User: The target is a nitroreductase domain-containing protein.

Target sequence: MDVQDAVTSRYTCRAFLDTPVSIDTVRDILTTASRAPSGGNVQPWHVYTLAGEDLKALKAKVVPRAIETPRGEGAEYQVYPAELKQPYHGRRFEVGELLYRSINVPREDKASRFKQFARNAEFFGAPVAMFVTTDRQMGPPQWSDLGMFIQNVLLLARKHGLHTCAQEYWTNWHKTVGTFLDLPAEQILFCGIALGYEDTSAPINSWRAPRVPVSEFATFRGF

Starting binder: GYTMQELYDMLEIAIDNGDADEAYKLLNKIEKAFAADPTPENEKIMDGAAIIKRIFFLPGVVV

Co-folded model of the target and the binder:
């Protein structure tokens, strides 16, 4: 699979087969993903991987609470700025509507929508989960470096015929995850990544997030 | 001004109408009102608003 095919075929998968993914595949993805650039070669990423009984044990601590406690333990960082302006909050609403239309859940059925949202806690059925952390001293440039590393993981999964879902959701469970992983106090949990084979029969996987045209985000001078 | 319950009732109408701008404004007002007066009654309203925000403004998943 070439770079363009990996980039264009990658999407946020929300239903996975339970087909196992080997530790050798996960290790290969992480080894190659570490070629991501970082400022000063700081490499600010830490990765914790879970599969099998350990993944089941983590989910058992979160899944029952995910529905009963809608706000979780409180996010450890702001996923979005306060009072996010247009066009950004409108884009969030639009992709929400696309997602729920794909599974025929109307706006009136808030309970079914929240049941789907709560599947974040199950990693959408994926057999492998990864957690990405960084040290609390890191600032905005190092958080950008995490993004470059994470995108490499997502693209390399495609090379192996796998799909992913990157989940900032997990900041809402940072205390439970931190205790489960024995996370050092100086590390902050950034996100989770679900990894597995896509369930192509699941309607939730039938839609794609739109992108705005290049003319809306790029300016060309001197050409 | 409006109580938190009144803001929440207006939020549900805005959501049912698909009015993303009005819904987002109401969410911001509810969040500010809760920060100013975090009673147990207001916490229940805030929990309901948080559910609406999560299912209509799709937070926490990178697409």
């Amino acid at each position: 699979m070439d770079v363009q095919d990996a980039v264009t075929s990658r999407y946020t998968c929300r239903a996975f087969l339970d087909t196992p993914v080997s530790i050798d595949t996960v290790r290969d993805i992480l080894t190659t993903a570490s070629r991501a650039p970082s400022g000063g070669n700081v490499q600010p990423w830490h990765v914790y991987t879970l599969a099998g009984e350990d993944l089941k044990a983590l989910k058992a601590k979160v899944v029952p609470r995910a529905i009963e406690t809608p706000r979780g333990e409180g996010a450890e960082y702001q996923v979005y700025p306060a009072e996010l302006k247009q066009p950004y909050h409108g884009r969030r609403f639009e992709v929400g509507e696309l997602l729920y239309r794909s599974i025929n859940v109307p706006r009136e059925d808030k309970a079914s929508r929240f049941k789907q949202f709560a599947r974040n806690a199950e990693f959408f059925g994926a057999p492998v989960a990864m957690f990405v952390t960084t040290d609390r001293q890191m600032g905005p440039p190092q958080w950008s470096d995490l993004g470059m590393f994470i995108q490499n993981v997502l693209l390399l999964a495609r090379k192996h015929g796998l799909h992913t879902c990157a989940q900032e959701y997990w900041t809402n469970w940072h205390k439970t995850v931190g205790t489960f992983l024995d996370l050092p106090a100086e590390q902050i949990l950034f996100c989770g990544i679900a990894l597995g084979y896509e369930d192509t029969s699941a309607p939730i996987n039938s839609w794609r997030a739109p992108r705005v045209p290049v003319s809306e985000f790029a300016t060309f001078r001197g050409f | 001004g409006y109580t938190m319950q009144e803001l929440y009732d207006m939020l549900e109408i805005a959501i049912d109408n698909g009015d993303a701008d009005e819904a987002y404004k109401l969410l911001n007002k509810i969040e500010k009102a809760f920060a100013a007066d975090p009673t147990p009654e207001n916490e229940k309203i805030m929990d309901g608003a948080a559910i609406i925000k999560r299912i209509f403004f799709l937070p926490g998943v990178v697409v």

Model: All structures here are models, and the effects on binding are predicted from them rather than measured.

User: The first step makes F57Y, L58W and V62N in the binder's tail loop. F57 touches target H89, R92 and F93, L58 touches V95, and V62 lies against A166 and E168. What happens?

Model: The combination is computed to be neutral, so the starting design remains the baseline. W58 reaches target V79, Y80, F117, Y169 and N172, but Y57 packs only against F93 and N62 loses E168. Gains and losses may cancel.

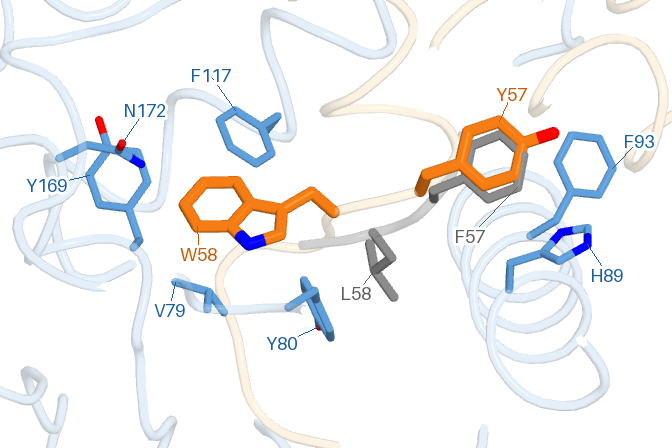
L58W and F57Y near target Y80, F93 and F117, with old side chains gray, new ones orange and target residues blue. Each close-up shows one of several predicted models, with close polar atoms joined by dashes; the text follows the consensus of the predictions, so the two can differ.

User: Binder F56, in helix 3, rests against target F93, R107 and R113. What does F56D do?

Model: It is computed to be unfavorable. D56 still touches F93 and forms salt bridges with both arginines, but sits near the negative target E97. The ion pairs probably cannot repay that repulsion and the loss of a large nonpolar ring.

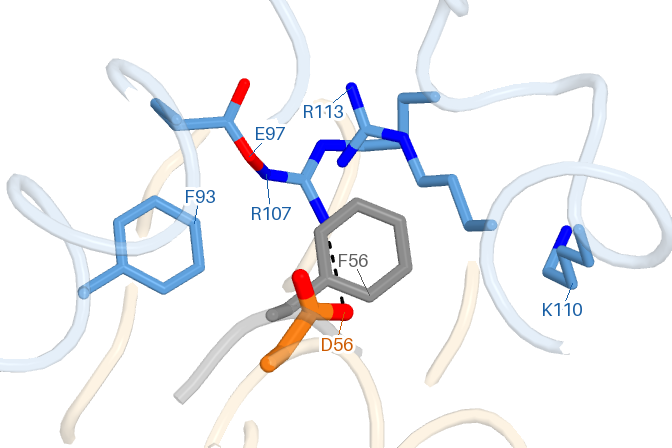
F56D among target F93, E97, R107 and R113.

User: What about G18D, in a binder loop that only grazes target F93 and R107?

Model: Predicted binding is essentially unchanged, and the baseline stays. D18 forms a salt bridge with R107 while binder D16 loses its backbone hydrogen bond to that arginine, perhaps an even trade.

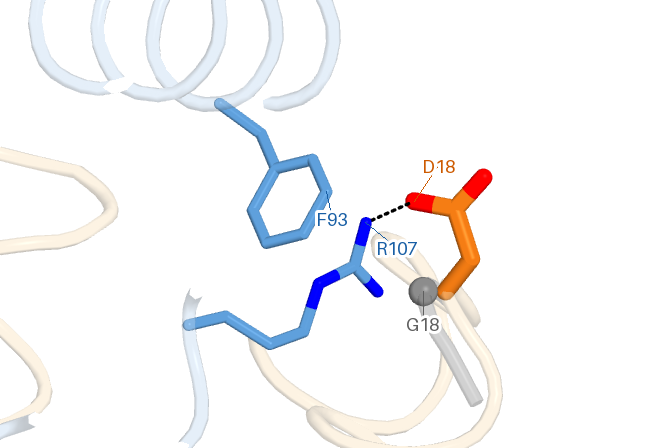
G18D beside target F93 and R107.

User: And F56E, replacing the ring that meets target F93, R107 and R113?

Model: This mutation is computed to be unfavorable. E56 pairs with R107, but loses the packing and lies near target E97. A longer acid seems no substitute for the ring either.

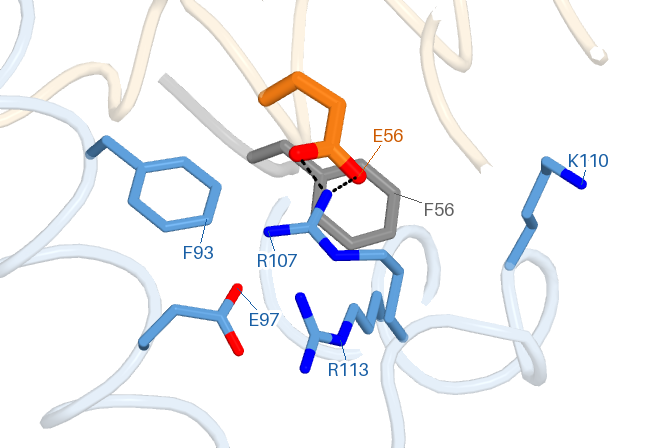
F56E with target F93, E97 and R107.

User: Next come I55W, F57W and G60H. Binder I55, in helix 3, touches target Y100, K110, R113 and F114, F57 meets H89, R92 and F93, and G60 pairs with the backbone of E168 and Y169.

Model: Together they are computed to be strongly unfavorable. No reliable binding pose emerges, so contacts cannot explain the result. Crowding by larger side chains is plausible, but no single mutation can be blamed.

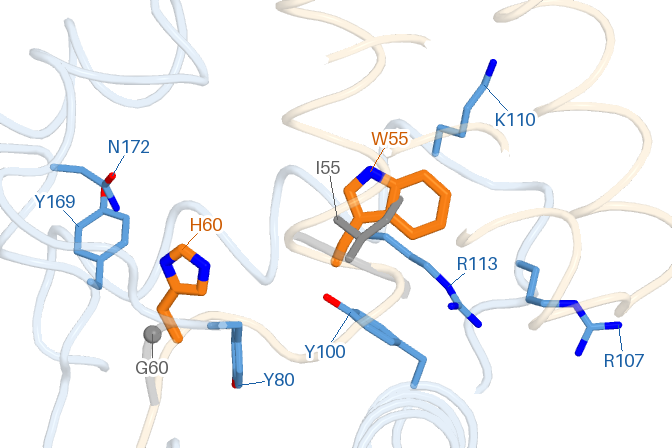
G60H and I55W with target Y100, K110, R113 and Y169.

User: How do N17G, F57P and L58Q fare? Binder N17, in helix 1, brushes target R107, while F57 and L58 cover H89, R92, F93 and V95.

Model: This step is also computed to be highly unfavorable, and the binder's placement is uncertain. Proline removes an aromatic ring and restricts the backbone, which might disrupt the tail, though its effect is not isolated.

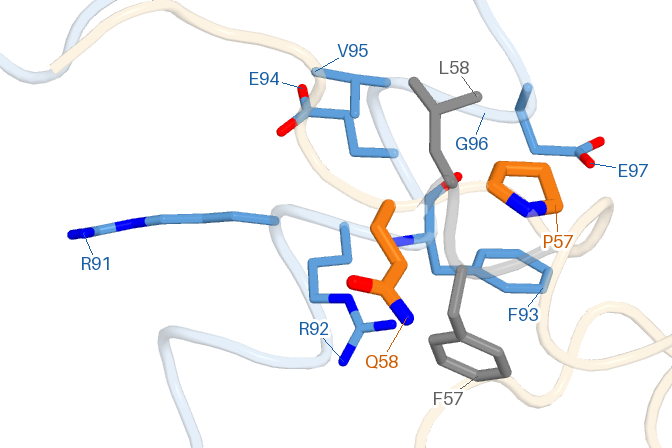
L58Q and F57P, laid onto the baseline's pose, near target R92, F93 and V95.

User: Binder V62 packs against target A166 and E168, with backbone hydrogen bonds to T12 and A166. What about V62F?

Model: V62F is computed to be favorable and joins the baseline. F62 keeps those contacts and reaches target F190, probably filling nonpolar space that valine leaves open. The backbone of binder L58 also gains hydrogen bonds to target Y80 and R92, while binder I15 and D16 lose theirs to R107.

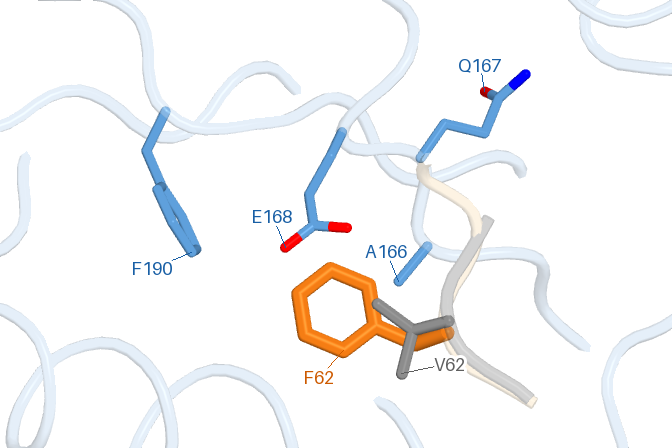
V62F with target A166, E168 and F190.

User: Now take A50M, L58N and V63D. Binder A50, in helix 3, touches target R71, and L58 contacts Y80, R92 and V95. The terminal V63 touches target T12 and A209, its backbone bonding to R211.

Model: The set is computed to be favorable, and all three carry forward. M50 adds target P70, and N58 lies against Y80. D63 keeps the R211 bond, touches V95 and forms a salt bridge with target R14. That charge pairing and the longer methionine may both help, but their contributions cannot be separated.

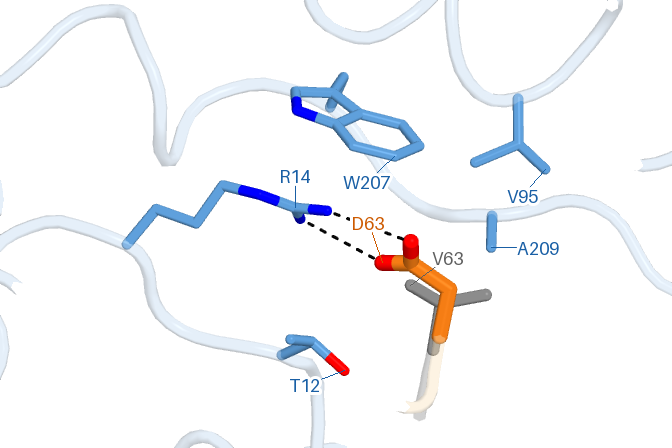
V63D among target T12, R14, V95 and A209.

User: What of I15V, Y24K and V61L? The backbone of binder I15, in helix 1, bonds to target R107. Y24, in helix 2, lies on target E83, L84 and H89, and V61 packs against target T12, F124 and C165.

Model: The computed effect is neutral, so none is kept. V15 retains its bond, K24 loses packing against E83 and L84, and L61 adds target R14 and Q167. The salt bridge from binder K32 to E83 also disappears, so losses along helix 2 may offset gains in the tail.

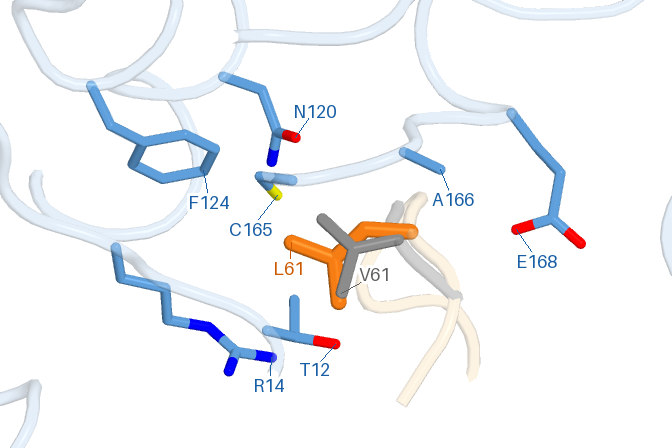
V61L near target T12, R14, F124 and C165.

User: In the binder's tail, P59 makes a backbone hydrogen bond to target N120. How does P59Y do?

Model: It is computed to be favorable and enters the baseline. Y59 gives up that bond, but packs against target V79, Y80 and F117 and hydrogen-bonds to N172. Tyrosine likely suits this site by offering a ring to the aromatic neighbors and a hydroxyl to the polar one.

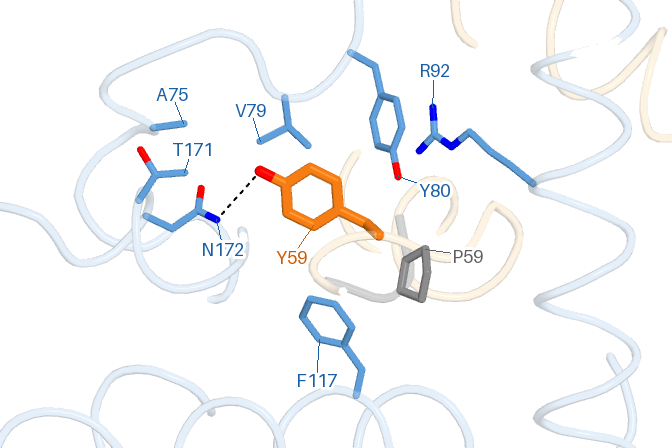
P59Y with target V79, Y80, F117 and N172.

User: Suppose D16E, G18Q and F56D come together. Binder D16 bonds to target R107 and K110, G18 skims F93 and R107, and F56 now touches F93, R107, K110 and R113.

Model: The result is computed to be unfavorable. E16 has no lasting target contact, Q18 leans on R107, and D56 exchanges the ring's packing for a salt bridge with R113. Given its earlier result alone, F56D probably contributes.

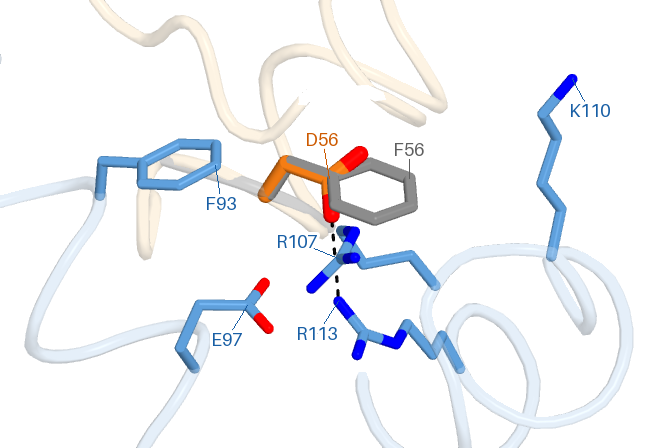
F56D near target F93, K110 and R113.

User: What about A35E, R54F and N58D? Binder A35, in helix 2, has no stable target contact. R54, in helix 3, touches target F117 and hydrogen-bonds to N172 and the P70 backbone. N58 now bonds to target R14 and touches V95.

Model: These mutations are computed to be unfavorable. E35 stays unengaged, F54 keeps only F117, and D58 touches target Y80 but approaches the negative E168. Lost hydrogen bonds, charge repulsion or both could be responsible.

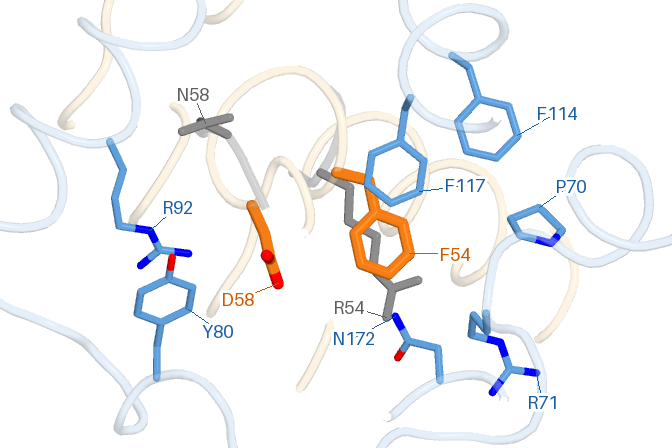
N58D and R54F with target P70, Y80, F117 and N172.

User: And F57R alone, where the binder's ring rests on target H89, R92 and F93?

Model: That is computed to be unfavorable by a wide margin. R57 keeps its backbone bond and packing with R92, but loses H89 and F93. The likely problem is trading aromatic packing for a positive charge beside another arginine.

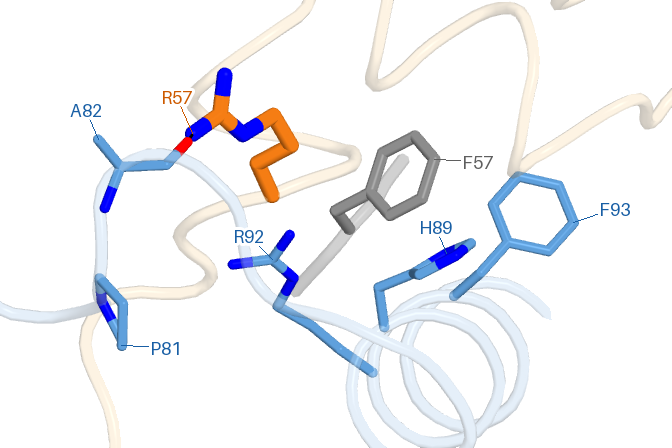
F57R beside target H89, R92 and F93.

User: What does F56H do at the site formed by target F93, R107, K110 and R113?

Model: Histidine is computed to be unfavorable there. It retains F93 and R107 but loses K110 and R113. Since it is not acidic, repulsion from target E97 is probably only part of the story at this position, and phenylalanine's broad nonpolar face seems to matter.

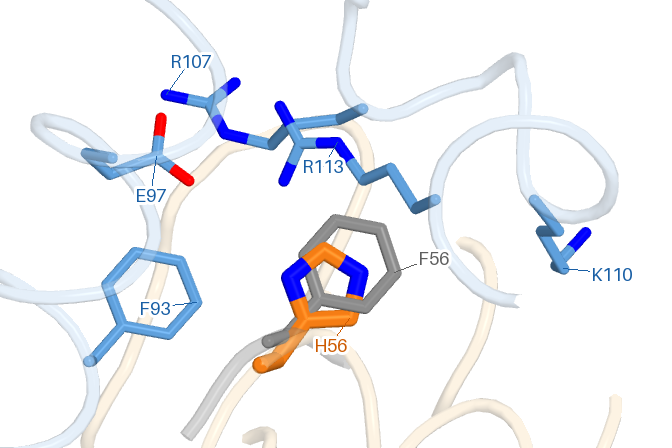
F56H among target F93, R107, K110 and R113.

User: Binder I55 currently touches target K110, R113 and F117. What happens with I55L?

Model: The prediction shows no real change, so I55 stays. L55 packs against target R113, F114 and F117, and its backbone bonds to R113. The site apparently accepts either aliphatic shape.

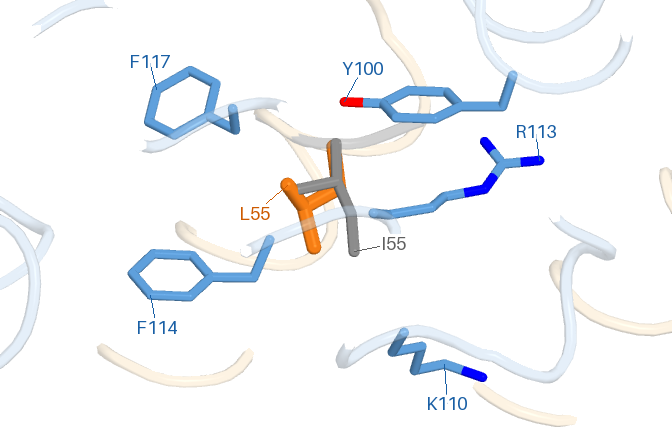
I55L with target K110, R113, F114 and F117.

User: Consider E12D, I51V and F56L. Binder E12, in helix 1, hardly reaches target K110. In helix 3, I51 touches target P70, and F56 meets F93, R107, K110 and R113.

Model: This step is computed to be strongly unfavorable. D12 forms salt bridges with R107 and K110 as binder D16 loses its bonds to both, and V51 adds target F114. L56 keeps F93 and gains a backbone bond to target G96, but no longer touches the basic side chains. Losing the ring may again be costly, though the other mutations could share the blame.

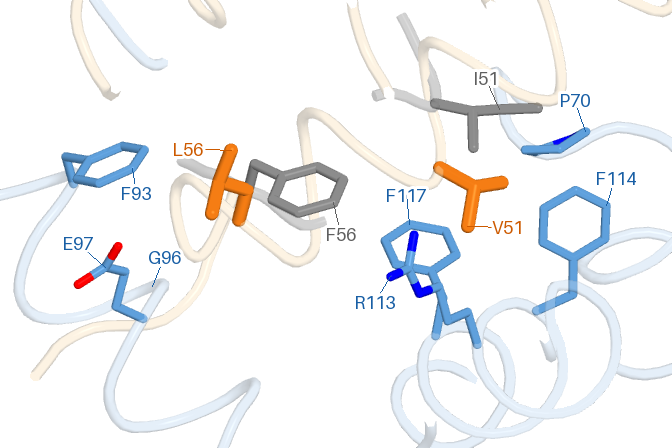
F56L and I51V near target P70, F93, G96 and F114.

User: How about Y24E, R54E and N58Q? Binder Y24 contacts target E83, L84 and H89, R54 contacts P70, F117 and N172, and N58 contacts target R14 and V95.

Model: The trio is computed to be unfavorable, leaving the baseline in place. E24 loses packing against E83 and L84, and E54 retains only F117. Q58 keeps V95 but exchanges R14 for backbone bonds to target R92. As with R54F, losing the arginine's hydrogen bonds may matter, although neither step isolates it.

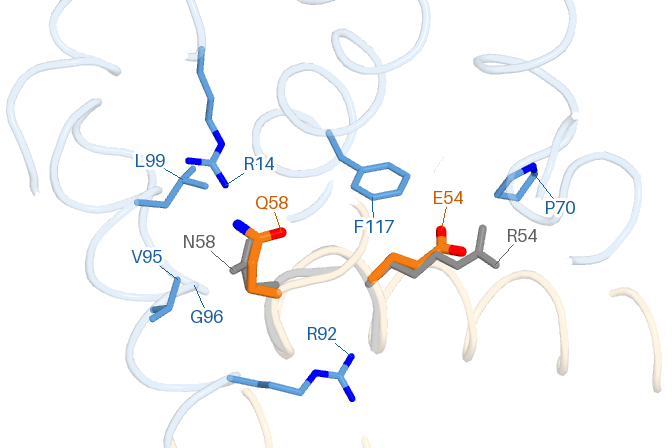
N58Q and R54E with target R14, P70, R92 and F117.

User: Which design comes out best overall?

Model: The one carrying A50M, L58N, P59Y, V62F and V63D. It is computed to be far more favorable than the start, with a confidently modelled interface.

Final binder: GYTMQELYDMLEIAIDNGDADEAYKLLNKIEKAFAADPTPENEKIMDGAMIIKRIFFNYGVFD

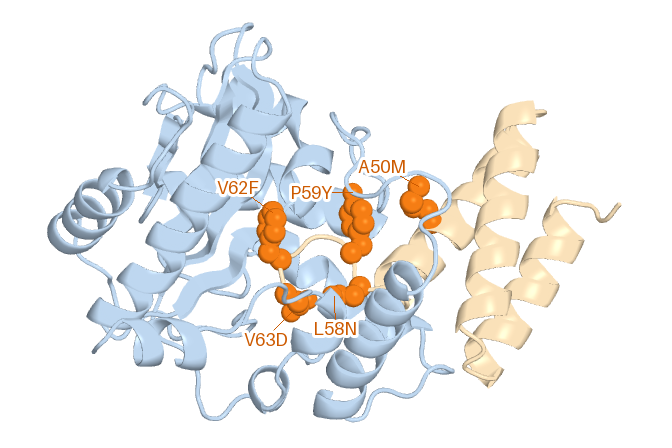
The final complex, with the target pale blue, the binder pale orange and side chains that differ from the start as orange spheres.

User: What does this target want from a binder?

Model: The predictions favor aromatic side chains at binder positions 56, 57, 59 and 62, each supported by a single-mutation step. F56 and F57 cover target F93 and its neighbors, Y59 meets Y80, F117 and N172, and F62 reaches F190. The backbone of binder residues 60 to 62 hydrogen-bonds to target T12, A166, E168 and Y169.

Binder M50, N58 and D63 are favored as a group, with the acid paired to target R14. Position 55 takes isoleucine or leucine, and weaker evidence supports keeping a hydrogen-bonding arginine at 54.

The predictions argue against acids or histidine at binder position 56, and against arginine at 57 beside target R92. Proline at 57, an acid at 58 and added bulk at 55 or 60 also warrant caution, though these appear only in combinations. Above all, the modelled interface does not favor giving up aromatic packing to gain a salt bridge.